# Designing a minibinder for the edge of a carboxylesterase sheet

The exposed edge of a β-sheet offers backbone hydrogen bonds to any strand that lies alongside it, but water can satisfy those groups too. A binder must also accommodate the oily and charged side chains nearby. That is the problem at this site on a bacterial carboxylesterase, approached here with a 66-residue minibinder. All structures and outcomes below are computed, and none comes from an experiment.

Target sequence: MGGTLALNLAARFPTIVHGIIPINSPVGIFEPPLAELVLNRSAPARVPGIGSDIKDPMASELAYAELPVSCAREVFVLITATSAILSKVTCPVLAMHSREDHVVPPRNGQRILESVGSDEVRLLWLNNSYHVATLDNDKDLIVERAGRFIEDLRG

Starting binder: GYRVKRAFYDDGAIHLVLADDENRIVLEMKFSASVEDPEEIFRARVLAFLGGDEELLEEIFEAFNQ

At the start, the binder's third strand pairs with the target's strand from Val121 to Trp125, while Phe49, on a binder helix, rests against target Glu120 and Arg122. Each variant is made from the working design, the best so far, and replaces it only by coming out ahead. Every swap is in the binder.

## 1. K30E

Binder Lys30 hydrogen-bonds to the backbone of target Leu113 and Glu114, and pairs backbone to backbone with Val121. What happens when its charge is reversed?

Prediction: A large loss. The variant has no reliable placement on the target. Backbone carbonyl oxygens need hydrogen-bond donors, and glutamate probably repels them instead.

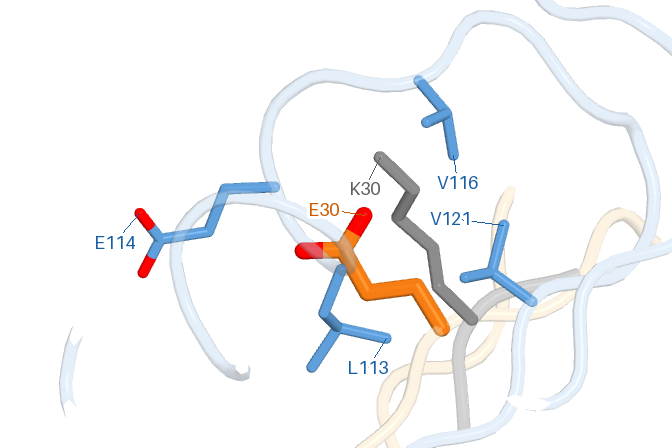
K30E laid onto the earlier pose near Leu113, Glu114 and Val121, with the old side chain gray, the new one orange and target residues blue. Only one of the repeated predictions is pictured each time, with dashes for its possible hydrogen bonds; a bond that most other predictions lack is treated as absent in the text.

## 2. K30W

Can a large aromatic side chain stand in for Lys30 against the backbone of target Leu113 and Glu114?

Prediction: The swap is deleterious, and the binder's position becomes uncertain. Tryptophan has one donor, but its rigid, uncharged ring probably cannot reach in as lysine does.

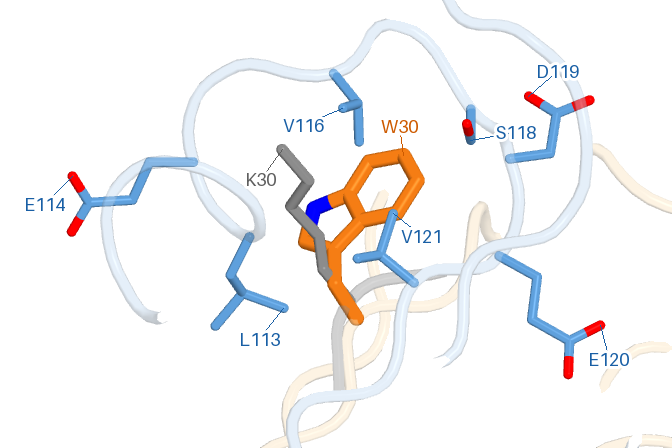
K30W beside target Leu113, Glu114 and Val121.

## 3. L27V

Binder Leu27, in the pairing strand, lies against target Leu124. How does the shorter valine fare?

Prediction: It comes out behind. Valine only grazes Leu124 and its neighbours, while binder Ile25 loses its contacts with target Trp125 and Asn127. Valine suits strands but seems to lack the reach needed here.

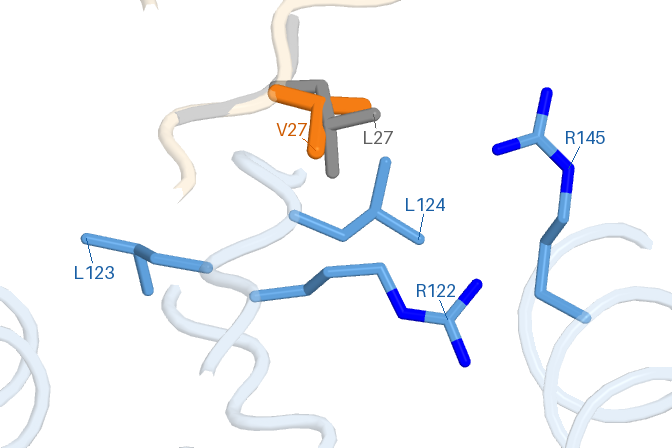
L27V with target Arg122, Leu123, Leu124 and Arg145.

## 4. L27I and K30M

Binder Leu27 touches target Leu124, and Lys30 bonds to the backbone of Leu113 and Glu114. What if both are replaced by similarly sized hydrophobic residues?

Prediction: The pair is strongly deleterious, leaving no trustworthy model of the complex. Methionine lacks lysine's charged donor, a plausible cause, but isoleucine may share the blame.

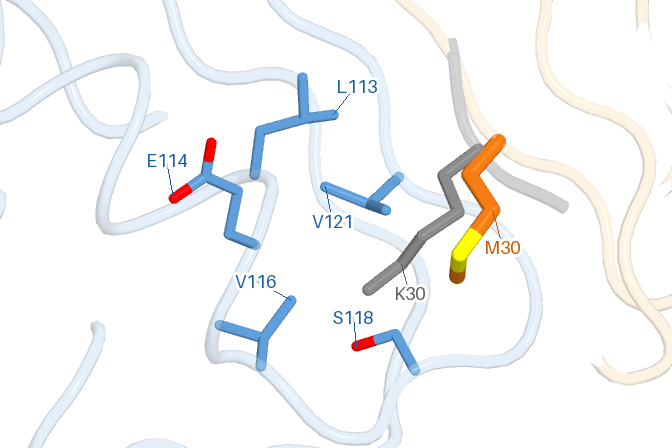
The K30M swap near target Leu113, Glu114 and Val121.

## 5. R24W

Binder Arg24, in a loop, only brushes target Asn127 and Asn128. What does tryptophan do there?

Prediction: The variant falls far behind, with no dependable docking. Arginine's sparse contacts do not explain so large an effect.

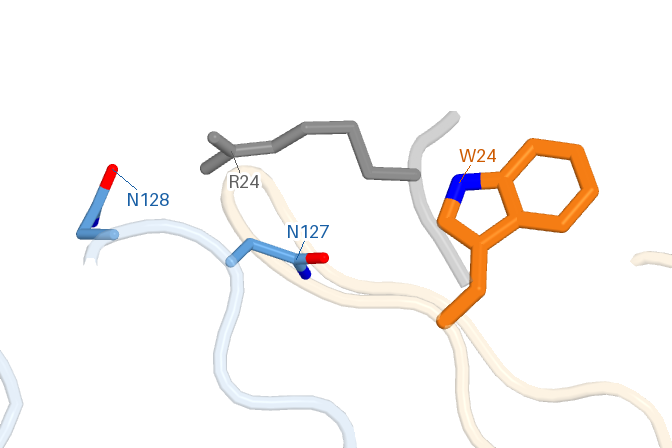
R24W laid onto the earlier pose beside target Asn127 and Asn128.

## 6. F31W

Binder Phe31, at the end of the pairing strand, leans on target Glu120. What does a larger ring bring?

Prediction: A large loss, and the binder finds no convincing position. The extra bulk may crowd this end of the strand.

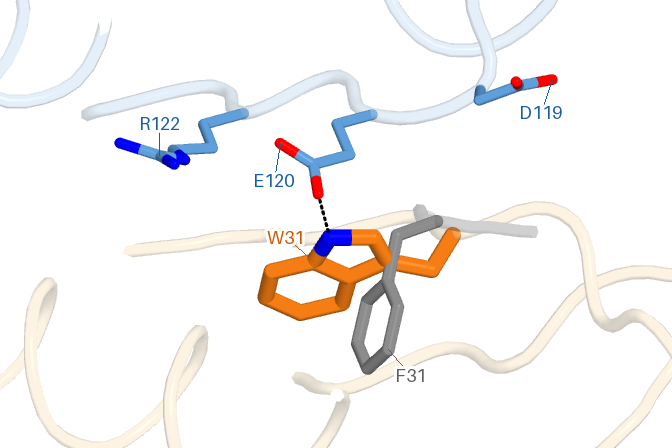
F31W near target Asp119, Glu120 and Arg122.

## 7. E28D

Binder Glu28 touches target Leu113 and Leu123, pairs with the Leu123 backbone and hydrogen-bonds to Trp125. Does it matter if the acid is one carbon shorter?

Prediction: Aspartate is inferior by the score. It keeps the hydrogen bonds and the Leu113 contact but no longer nestles against Leu123. Glutamate's extra methylene apparently supplies useful hydrophobic contact.

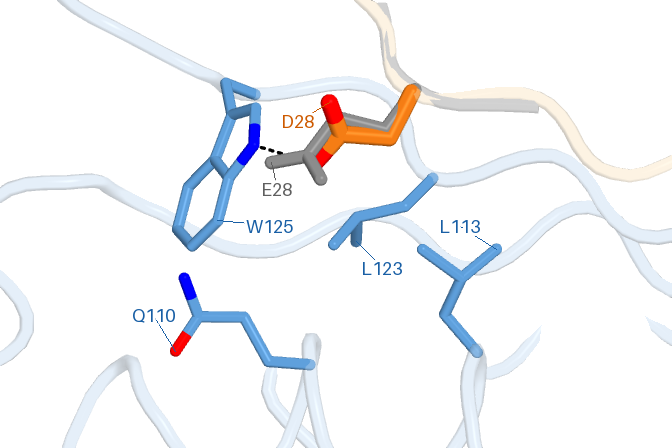
E28D among target Gln110, Leu113, Leu123 and Trp125.

## 8. V26N

Binder Val26 pairs with target Trp125 through its backbone. How does asparagine serve in that role?

Prediction: It comes out behind. The pairing survives, but binder Lys30 loses its bond to target Leu113. Asparagine favors strands less than valine does, which may unsettle the paired segment.

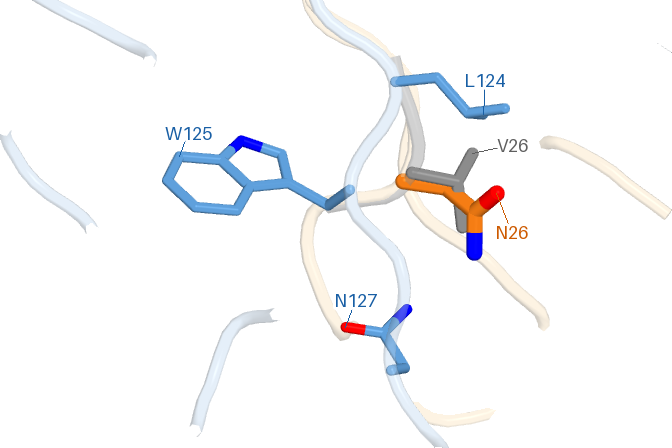
V26N beside target Leu124, Trp125 and Asn127.

## 9. L27V and K30W

These swaps alter binder Leu27, against target Leu124, and Lys30, against the backbone of Leu113 and Glu114. How do they behave together?

Prediction: The variant is far inferior, with no credible binding arrangement. Each swap lost on its own, and their costs appear to accumulate.

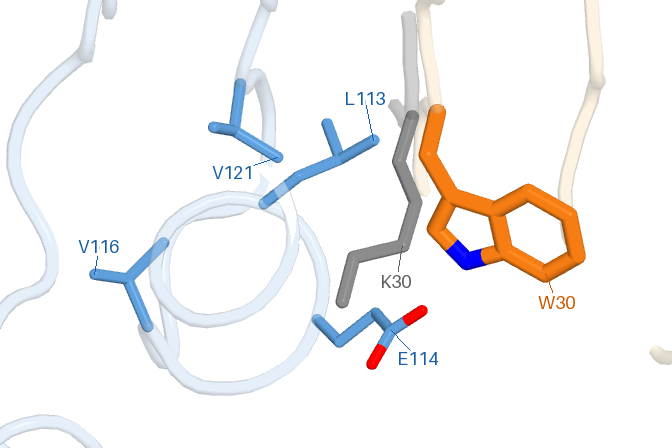
The K30W swap with target Leu113, Glu114, Val116 and Val121.

## 10. F31L

What if binder Phe31, resting on target Glu120, becomes the smaller leucine?

Prediction: The swap is beneficial and enters the working design. Leucine keeps the Glu120 contact. Binder Leu27 shifts from target Leu124 to Arg122, Lys30 settles against Val121, and Val35 meets Asp119, although Ser32 loses a hydrogen bond there. Given tryptophan's result, less bulk probably lets the strand sit better.

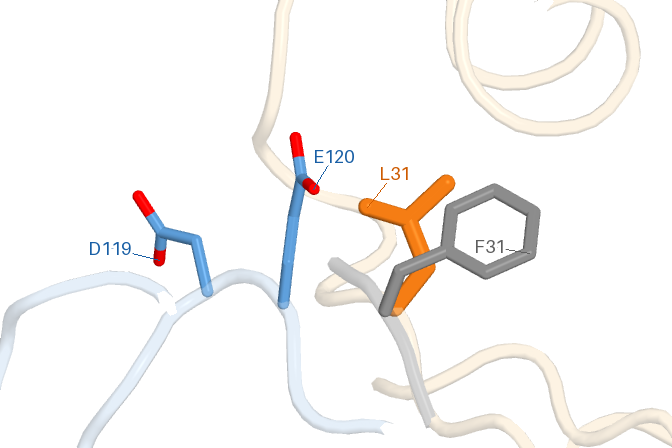
F31L beside target Asp119 and Glu120.

## 11. K30R

Binder Lys30 now bonds to the backbone of target Leu113, and both pairs with and touches Val121. How does arginine compare?

Prediction: It comes out ahead and is carried forward. Arg30 keeps the strand pairing and bonds to the backbone of target Leu113, Val116 and Ser118. Its guanidinium group can serve several carbonyls at once, which likely outweighs the loss of binder Ile25's bond to target Asn127.

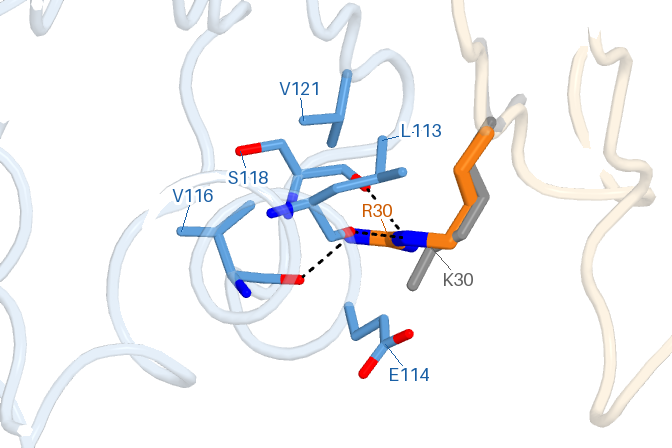
K30R with target Leu113, Val116, Ser118 and Val121.

## 12. G51D

Binder Gly51, in the loop after the first helix, makes no consistent contact with the target. What does an acid do here?

Prediction: A loss. Asp51 forms a salt bridge with target Arg148, and several hydrogen bonds appear elsewhere, but binder Arg45 no longer lies against target Glu120 and Arg122. The bridge may come at the expense of the helix's fit.

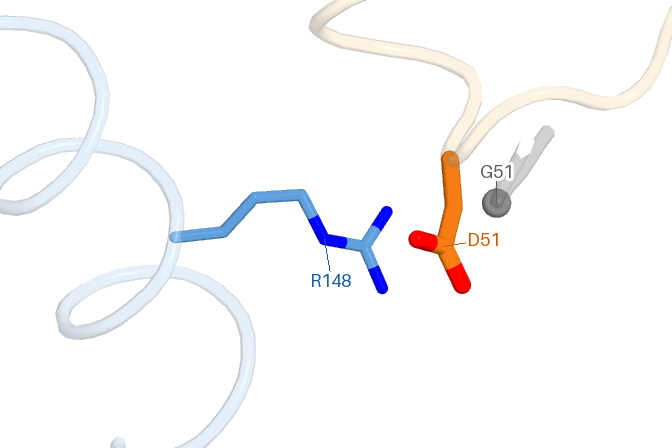
G51D and target Arg148, with the old binder laid onto the new pose.

## 13. A48S

Binder Ala48, in the helix, lightly touches target Arg145 and Arg148. What follows from adding a hydroxyl?

Prediction: A gain, so Ser48 joins the working design. It hydrogen-bonds to target Asp152, and the backbones of binder Ser48 and Phe49 both bond to Arg148. Binder Arg45 trades its salt bridge with Asp152 for close packing. A small polar residue seems to suit this charged face.

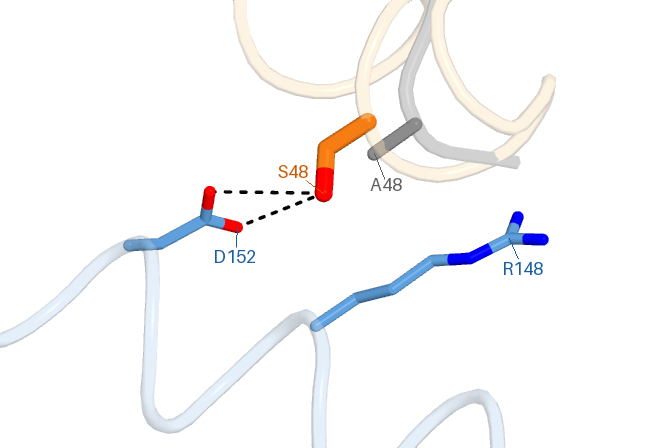
A48S beside target Arg148 and Asp152.

## 14. I25G

Binder Ile25 sits against target Trp125 and bonds through its backbone to Arg99. What happens without its side chain?

Prediction: The variant comes out far behind. Glycine makes only glancing contacts, and binder Glu28, Arg45 and Phe49 each lose a packing partner, although Arg24 gains a salt bridge with target Glu144. Lost hydrophobic contact and a looser loop probably both contribute.

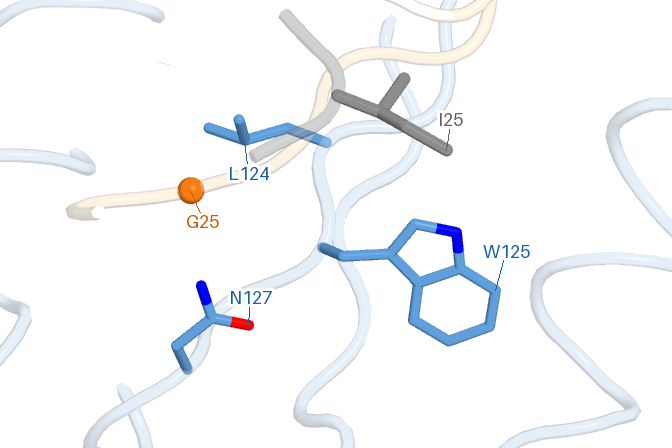
I25G near target Leu124, Trp125 and Asn127, with the old binder laid onto the new pose.

## 15. L27I and L50M

Binder Leu27 now rests on target Arg122, while Leu50 scarcely reaches Arg148. How do two conservative hydrophobic swaps fare?

Prediction: A large loss. Ile27 still meets Arg122 and Met50 remains peripheral, but binder Ile25 loses target Arg99 and Trp125, and Phe49 loses Leu124. The interface seems to shift, though neither swap can be singled out.

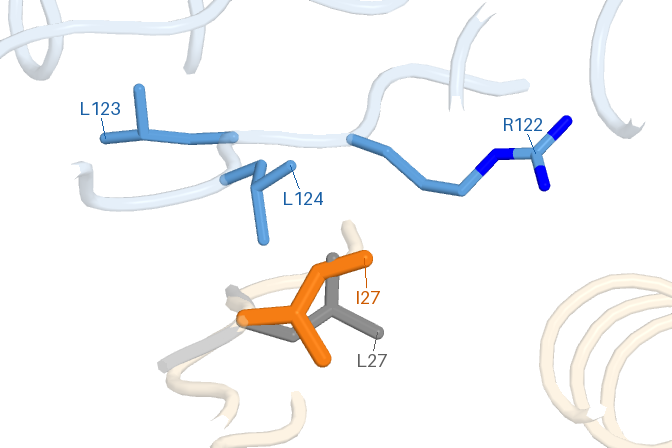
The L27I swap with target Arg122, Leu123 and Leu124.

## 16. G51D

With Ser48 in place, binder Gly51 just brushes target Arg148. What does aspartate do in this setting?

Prediction: The swap is neutral and is not kept. Asp51 bridges to Arg148 but also lies near the like-charged target Glu144. Binder Ser48 loses its bond to Asp152, and Arg45 again loses packing, so gains and costs appear to cancel.

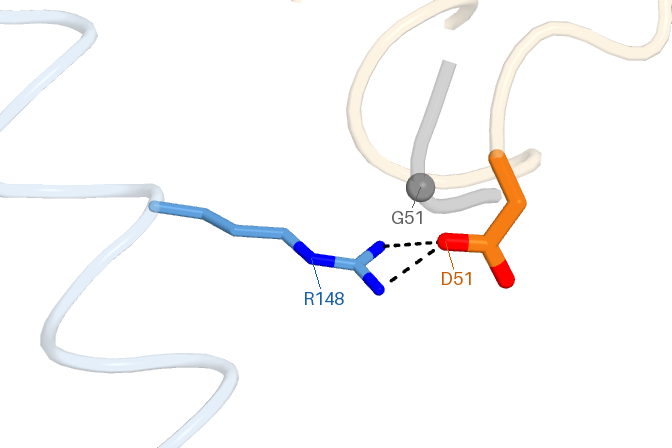
G51D beside target Arg148.

## 17. R30V

Binder Arg30 bonds to the backbone of target Leu113 and Val116 and pairs with Val121. How does strand-favoring valine compare?

Prediction: Valine is inferior by the score. It keeps the pairing and touches Leu113, but its side chain cannot donate hydrogen bonds. Hydrophobic contact seems a poor substitute for them here.

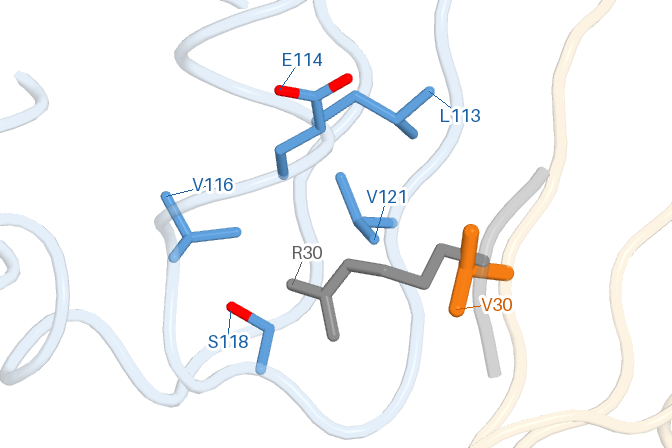
R30V near target Leu113, Val116 and Val121.

## 18. P38A and G51D

Binder Pro38, in the helix, has no regular target contact, and Gly51 only skims target Arg148. What happens when both change?

Prediction: The pair is beneficial and becomes the working design. Ala38 stays out of the interface, while Asp51 bridges to Arg148, still near Glu144. Binder Ile25, Arg30 and Arg45 gain hydrogen bonds to target Asn127, Ser118 and Arg122 respectively, while Ser48 loses its bond to Asp152.

G51D alone was neutral on this background, which implicates P38A, either by itself or in partnership. Alanine may alter how the helix sits, but the contacts do not settle the reason.

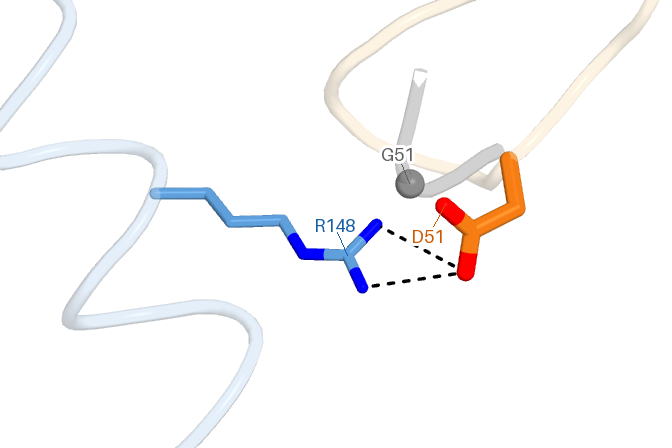
The G51D swap with target Arg148.

## What this target wants

The best design overall carries K30R, F31L, P38A, A48S and G51D. It comes out far ahead of the start in the prediction, and its interface is modelled with confidence.

Final binder: GYRVKRAFYDDGAIHLVLADDENRIVLEMRLSASVEDAEEIFRARVLSFLDGDEELLEEIFEAFNQ

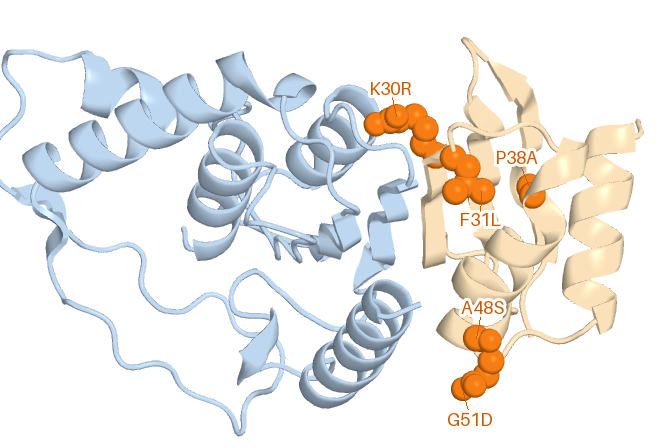
The final complex, with the target pale blue, the binder pale orange and side chains that differ from the start as orange spheres.

The predictions favor a continuous strand pairing, with binder positions 26, 28, 30 and 32 bonded to the backbone of target Trp125, Leu123, Val121 and Asp119. Position 30 does best with a long, positive donor, especially arginine, reaching the backbone of target Leu113, Val116 and Ser118. Glutamate at 28 spans the two target leucines and bonds to Gln110 and Trp125. Isoleucine at 25, valine at 26 and leucines at 27 and 31 are the preferred hydrophobic residues among those tried.

On the binder's helix, Phe49 lies against target Leu94, Arg122 and Arg145, and Arg45 bridges Glu120 and Asp152, though neither position was varied. Serine is favored over alanine at 48, while aspartate at 51 comes out ahead only alongside Ala38.

The predictions disfavor acidic or hydrophobic residues at 30, tryptophan at 24 or 31, asparagine at 26, and shortened side chains at 25, 27 or 28. They also caution against counting on a new salt bridge when it costs packing elsewhere.